User: The target is the GIY-YIG domain of probable intron-encoded endonuclease 1 from Neurospora crassa.

Target sequence: DKGGIYSFINTVNNNQYIGSAKDFYLRLNEHLENKKSNIALQKAFTKYGLDKFIFCIYEYFTYESKIISHKALTDLETSYINRFNFDNLYNF

Starting minibinder: MEEIEKFKNKNYPIALVGYIEKDENGKEIDPPIAFFKIFKDKKAMESFGEDEIKELVKIIKEIMEKNGIKPKFIKDEKEFDDVVKEVKKR

Computed backbone of the complex, before any changes:
């Protein structure tokens, strides 16, 4: 449905995981069910508890073409990741 | 605060807690940036009040302002290409 760039923010230490999705709803559920998720993020979920996290939508993205839109979304995700101190990202 | 049906998870409620309608300069953000909180149970969700929501908004705004994040829509391929070129120059 709606997609774009999102973040899981750990409200205890302000660290975060930045990702992209074609459908925010589906991707959020994948992370919560630990399907195709991120190892560091999952460890943080276990260590701090899911109730310490928020799911934030940074930008909406509309898919127009599978070929063009997939690369565009991936590039957009990279642009967001590069704006943060990598030490504060679960992505690495 | 209402539980978001599309984000329902069997083990923990997820609810829209707030949204940010303006950037650091007071300029409108459209659509607003939405944020959702994950609760350990429905009791915790129902007791989560406006003071707690205001605290979360402060945290999110601080993170965005510290890192210069501004909401963006990419409306066409040319605008998108310009964004990609700018990112790659970094």
């Amino acid at each position: 449905d709606k997609g774009g760039i999102y973040s899981f923010i750990n409200t205890v230490n302000n660290n975060q995981y930045i990702g992209s999705a074609k459908d925010f709803y589906l991707r959020l559920n994948e992370h919560l069910e630990n399907k195709k998720s991120n190892i560091a993020l999952q460890k943080a979920f276990t260590k701090y508890g899911l109730d310490k996290f928020i799911f934030c939508i940074y930008e909406y993205f509309t898919y127009e073409s599978k070929i063009i839109s997939h690369k565009a979304l991936t590039d957009l995700e990279t642009s967001y990741i590069n704006r943060f101190n990598f030490d504060n990202l679960y992505n690495f | 605060m209402e539980e978001i049906e599309k984000f329902k998870n069997k083990n923990y409620p997820i609810a829209l807690v707030g949204y940010i309608e303006k950037d650091e300069n007071g300029k409108e953000i459209d659509p607003p940036i939405a944020f959702f909180k994950i609760f350990k149970d429905k009791k915790a969700m129902e007791s989560f009040g406006e003071d707690e929501i205001k605290e979360l908004v402060k945290i999110i705004k601080e993170i965005m302002e510290k890192n210069g994040i501004k909401p963006k829509f990419i409306k066409d391929e040319k605008e998108f290409d310009d964004v990609v070129k700018e990112v790659k120059k970094r």

Reply: All structures and binding changes here are computed predictions, unconfirmed by measurement.

User: What do Asn9→Phe and Phe73→Pro do to the binder?

Reply: They are predicted to boost binding greatly. In the first strand, Asn9 meets only target Leu32, while the larger, nonpolar Phe9 also covers Asn29 on that helix. Loop position 73 shifts from target Tyr60 to Ile57, and binder Lys72 gains a backbone hydrogen bond with target Tyr58. Either substitution could be responsible, and both enter the running best.

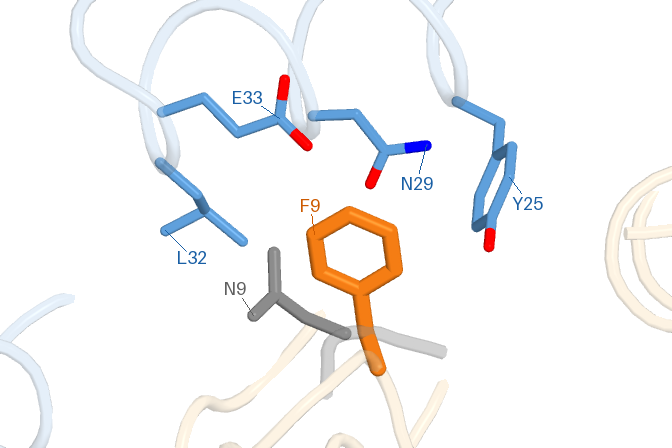
Asn9→Phe, with the old side chain gray, the new one orange, and target Tyr25, Asn29, Leu32 and Glu33 blue. In every panel, a dashed line is a polar contact in that particular model; a bond that most other predictions lack is treated as absent in the text.

User: What about Ile63→Val?

Reply: Predicted binding hardly changes, so the running best stays. From the second helix, Ile63 touches target Ile9, Asn14 and Phe84. The shorter valine keeps only Asn14, a loss that seems tolerable.

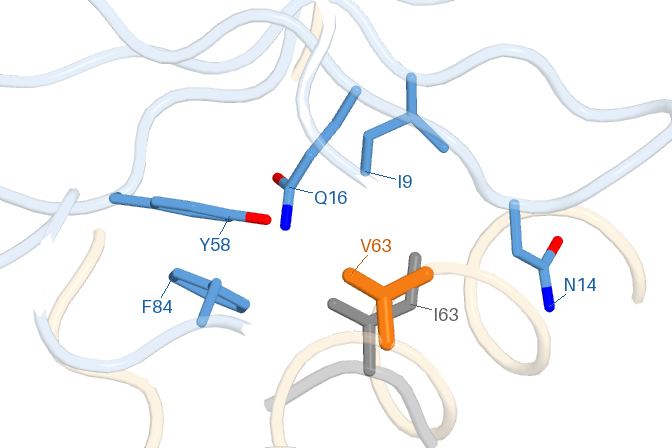
Ile63→Val beside target Ile9, Asn14 and Phe84.

User: And Asp30→Asn with Glu79→Asp?

Reply: The calculation is indifferent, and neither is kept. Loop position 30 has no lasting target contact either way. In the third helix, Asp79 retains the negative charge, the salt bridge to target Lys2 and the contact with target Tyr60.

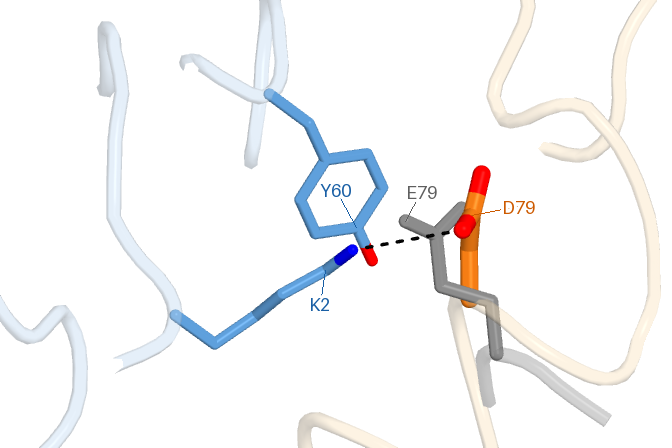
Glu79→Asp beside target Lys2 and Tyr60.

User: How do Ile69→Val and Lys72→Glu fare?

Reply: Predicted stability is about level, leaving the running best in place. Both sit in a loop, where Val69 still rests against target Tyr80 and Phe84. Glu72 keeps the backbone hydrogen bond to target Tyr58 but loses the one to Tyr60.

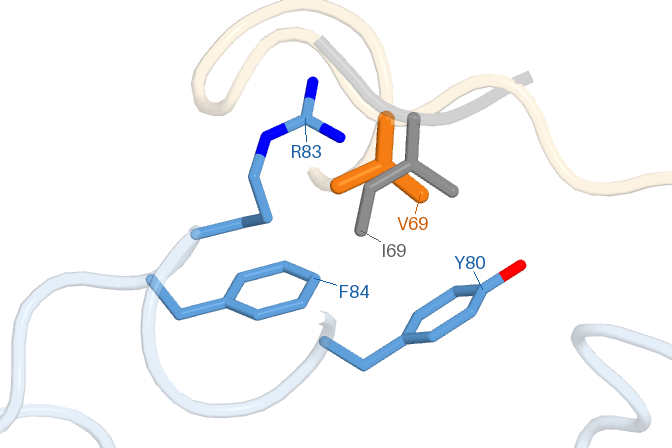
Ile69→Val beside target Tyr80, Arg83 and Phe84.

User: What happens with Phe9→Ser and Glu79→Leu?

Reply: This mutant is predicted to destabilize the complex severely and is dropped. Small, polar serine only grazes target Leu32, where the ring covers both it and Asn29. Leu79 still reaches target Lys2 but cannot form the salt bridge. Both losses may matter.

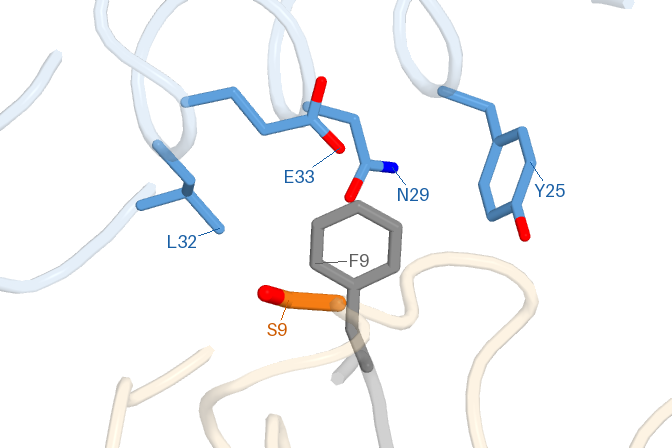
Phe9→Ser beside target Asn29 and Leu32.

User: And Phe39→Lys with Pro73→Leu?

Reply: The calculation strongly disfavors them, so neither stays. In the running best, Phe39 in the third strand brushes target Asp51, and Pro73 lies against target Ile57. The mutant cannot be placed reliably, so contacts offer no explanation.

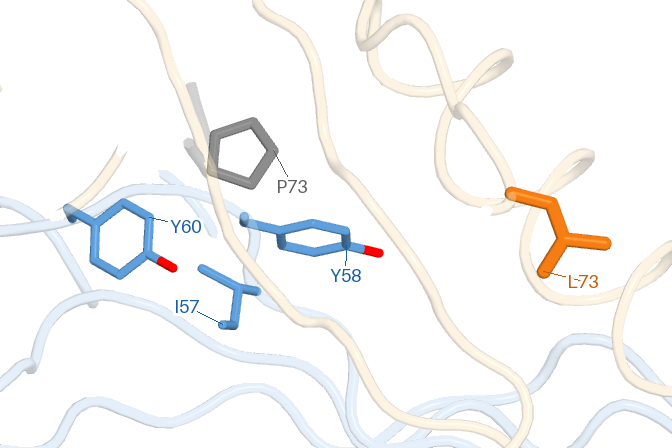
Pro73→Leu overlaid on the earlier pose, beside target Ile57, Tyr58 and Tyr60.

User: What about Phe36→Leu and Ile60→Asn?

Reply: The pair is predicted to stabilize the complex and joins the running best. In the third strand, leucine preserves the ring's packing against target Leu28 and Phe55, and the backbone hydrogen bond to the latter. In the second helix, Asn60 only skims target Ile54 and Cys56, which isoleucine contacts more fully. These changes do not readily explain the gain.

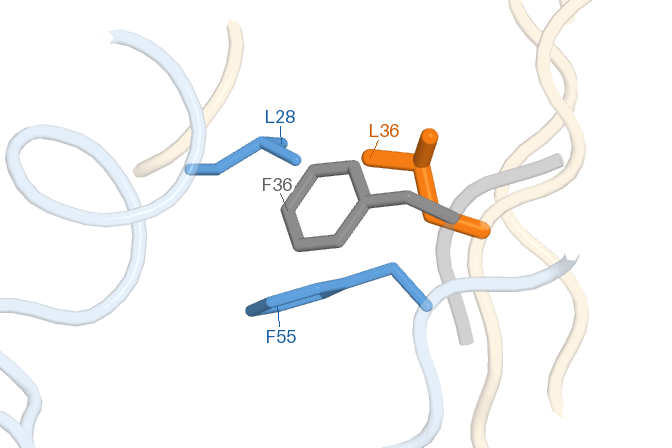
Phe36→Leu beside target Leu28 and Phe55.

User: How do Tyr12→Lys and Ile38→Val compare?

Reply: They are predicted to diminish binding sharply and are discarded. From the second strand, Tyr12 contacts target Leu32 and Leu50 and hydrogen-bonds to the former's backbone. Lysine keeps only the Leu32 packing. Val38, in the third strand, touches both leucines, so swapping the ring for a charge beside this nonpolar patch is the likelier cause.

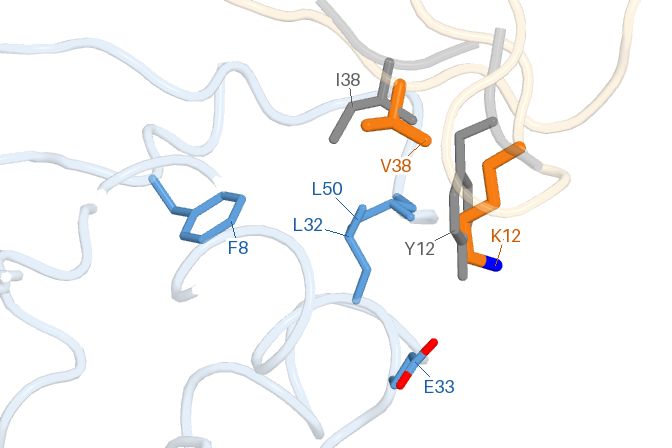
Tyr12→Lys and Ile38→Val beside target Leu32, Glu33 and Leu50.

User: And Phe35→Trp with Asn67→Asp?

Reply: This mutant is heavily disfavored by the calculation and set aside. Phe35 in the third strand spans target Ile54 and Cys56, whereas the bulkier tryptophan meets only Ile54. Asp67 in the second helix still touches target Phe84, but brings a charge to that ring. Either could be costly.

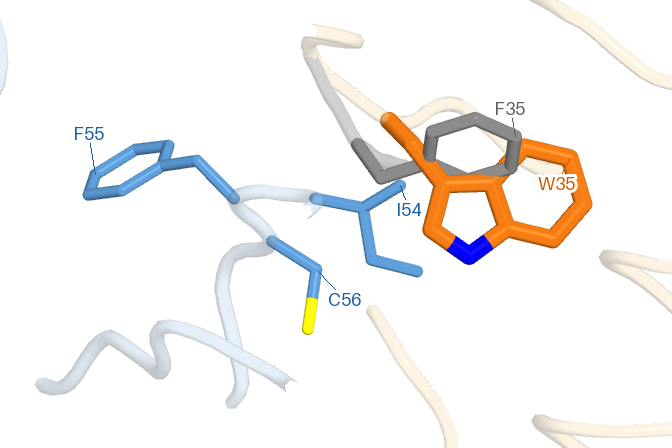
Phe35→Trp beside target Ile54, Phe55 and Cys56.

User: What does Ala34→Leu do?

Reply: It is predicted to boost binding greatly, giving a new running best. Alanine in the third strand scarcely reaches the target strand from Phe55 to Ile57. Leucine packs against target Ile57 and forms a backbone hydrogen bond with it, suggesting that the larger nonpolar side chain fills space and secures the strand pairing. Binder Lys40 also gains a salt bridge to target Asp51.

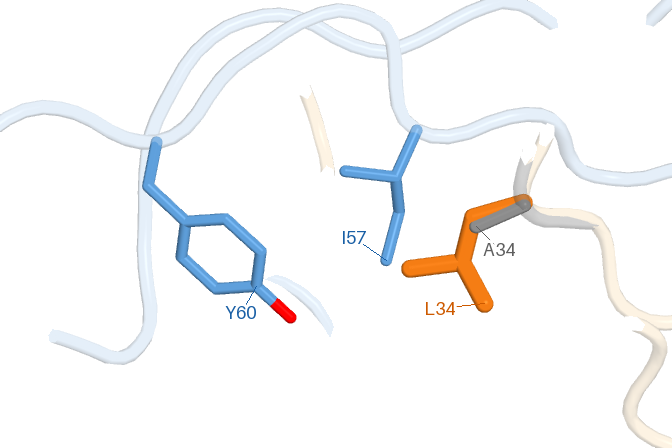
Ala34→Leu beside target Ile57 and Tyr60.

User: What about Phe9→Leu and Pro71→Tyr?

Reply: A severely destabilized complex is predicted, so both are dropped. In the running best, Phe9 spans target Tyr25, Leu28, Asn29 and Leu32, and loop residue Pro71 meets target Tyr58. Leucine might cover the helix less well, but there is no dependable model of the mutant complex to show it.

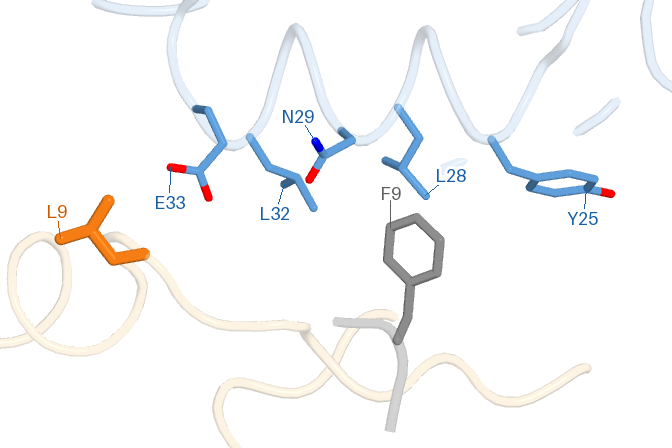
Phe9→Leu overlaid on the earlier pose, beside target Tyr25, Leu28, Asn29 and Leu32.

User: And Leu34→Met with Val83→Phe?

Reply: The calculation disfavors the pair, and the running best holds. Met34 keeps leucine's contacts with target Ile57 and adds Tyr60. In the third helix, Phe83 extends beyond valine's partner, target Tyr60, to Lys2, Phe24 and Ile57. The added contacts do not explain the decline, though crowding is possible.

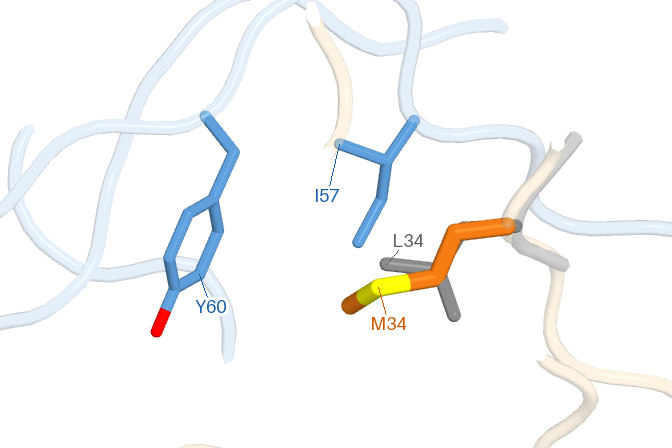
Leu34→Met beside target Ile57 and Tyr60.

User: How do Tyr12→Phe and Ile63→Thr fare?

Reply: They are predicted to diminish binding and are not kept. Lacking the hydroxyl, Phe12 loses the hydrogen bond to target Glu33, though it touches Leu32 and Leu50. The smaller, more polar Thr63 retains target Ile9 but gives up Asn14 and Phe84. Either loss may contribute.

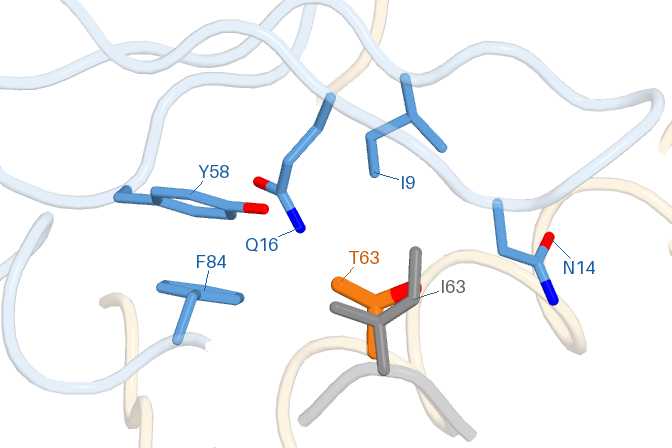
Ile63→Thr beside target Ile9, Asn14 and Phe84.

User: What happens with Leu34→Phe and Leu36→Ile?

Reply: This mutant is predicted to destabilize the complex, so both leucines stay. Phe34 still touches target Ile57 but loses the backbone hydrogen bond, while Ile36 keeps its bond to target Phe55 and packs more widely. The rigid ring may disturb the strand pairing, although its effect is not isolated.

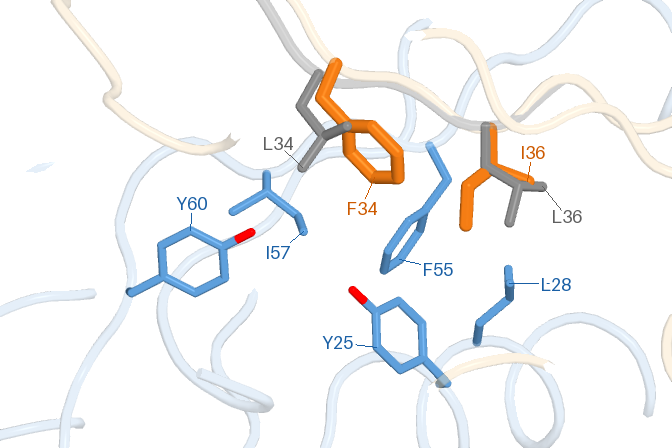
Leu34→Phe and Leu36→Ile beside target Tyr25, Leu28, Phe55 and Ile57.

User: And Lys40→Arg with Asn60→Tyr?

Reply: Predicted binding is essentially unchanged, and neither is adopted. Arginine preserves the loop's salt bridge to target Asp51. Tyrosine at binder position 60 replaces asparagine's glancing contacts with packing against target Cys56 and Tyr58, to no evident benefit.

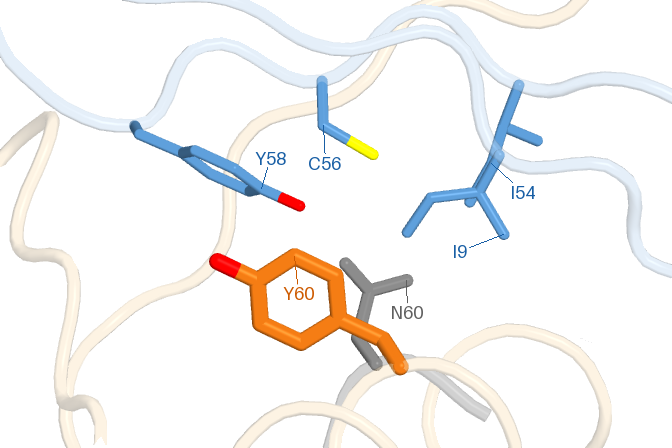
Asn60→Tyr beside target Ile9, Ile54, Cys56 and Tyr58.

User: What about Leu34→Tyr and Pro73→Met?

Reply: They are strongly disfavored by the calculation and discarded. Tyr34 hydrogen-bonds to target Tyr25 but, like phenylalanine, loses the backbone bond to target Ile57, again suggesting that a ring fits poorly. Met73 trades target Tyr58 for Tyr60 and may loosen a loop that proline restrains.

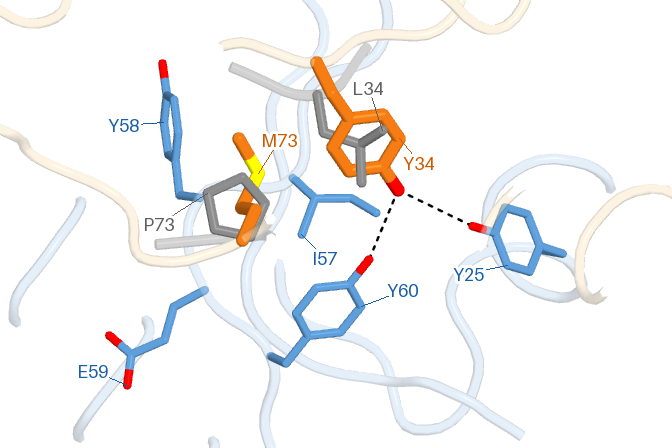
Leu34→Tyr and Pro73→Met beside target Tyr25, Ile57, Tyr58 and Tyr60.

User: What does Pro71→Arg do?

Reply: It is predicted to diminish binding, so proline stays. Arginine exchanges packing against target Tyr58 for a salt bridge with target Glu59, while binder Lys72 loses its backbone hydrogen bond to that tyrosine. The loop's shape seems to matter more than the new charge pair.

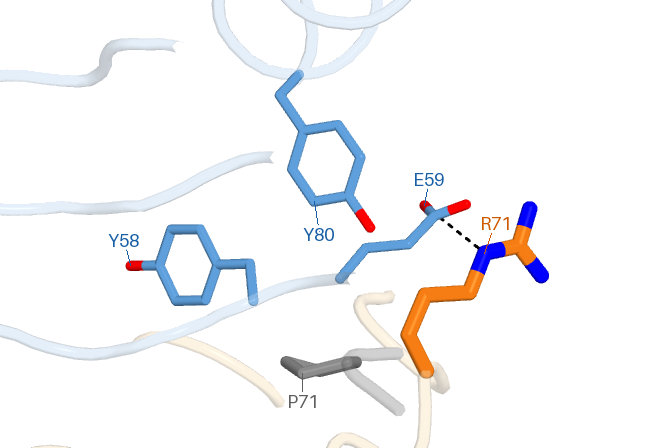
Pro71→Arg beside target Tyr58, Glu59 and Tyr80.

User: And Leu36→Val with Leu56→Ser?

Reply: These are predicted to destabilize the complex greatly and are dropped. Leu36 contacts target Leu28, and Leu56 in the second helix meets target Thr11 and Ile54. Shortening both plausibly removes nonpolar packing, but the mutant's placement is too uncertain to tell.

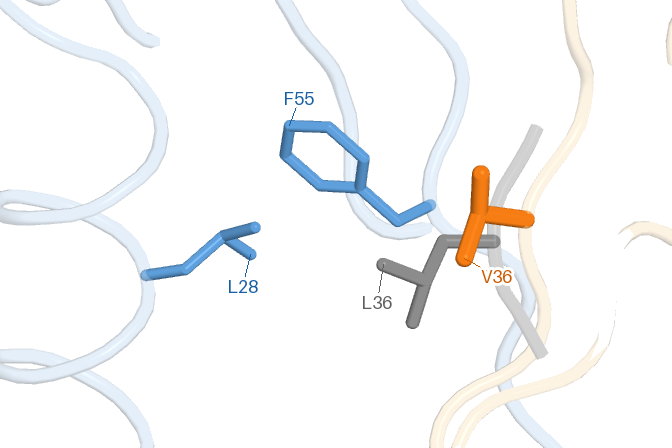
Leu36→Val overlaid on the earlier pose, beside target Leu28 and Phe55.

User: Which design ranks highest overall?

Reply: The one carrying Asn9→Phe, Ala34→Leu, Phe36→Leu, Ile60→Asn and Phe73→Pro, which the calculation strongly favors over the start.

Its sequence: MEEIEKFKFKNYPIALVGYIEKDENGKEIDPPILFLKIFKDKKAMESFGEDEIKELVKINKEIMEKNGIKPKPIKDEKEFDDVVKEVKKR

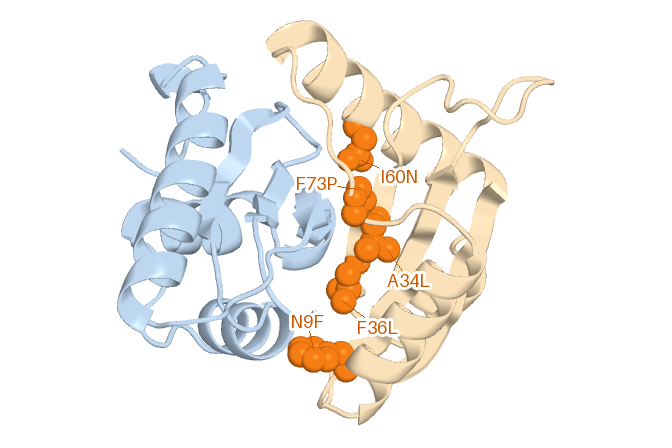
The whole complex, with the target pale blue, the binder pale orange and side chains that differ from the start as orange spheres.

User: What does this target want from a binder?

Reply: The predictions favor a binder strand that pairs with target Phe55 and Ile57 and carries nonpolar side chains: Leu34, Phe35 and Leu36. Leu34 has the clearest support, since most other substitutions come in pairs. The favored design also sets aromatic Phe9 and Tyr12 against the target helix around Leu32, nonpolar Leu56 against target Ile54, and Pro71 and Pro73 in the loop beside target Tyr58. Charge-preserving swaps at binder positions 40 and 79 appear tolerated, as do valine at 63 or 69 and varied side chains at 60.

The calculation disfavors arginine at binder position 71, along with mutants that include a ring at 34, a smaller side chain at 9 or 56, lysine at 12 or tryptophan at 35. Extra contacts alone do not ensure better predicted binding, especially when backbone hydrogen bonds are lost in exchange.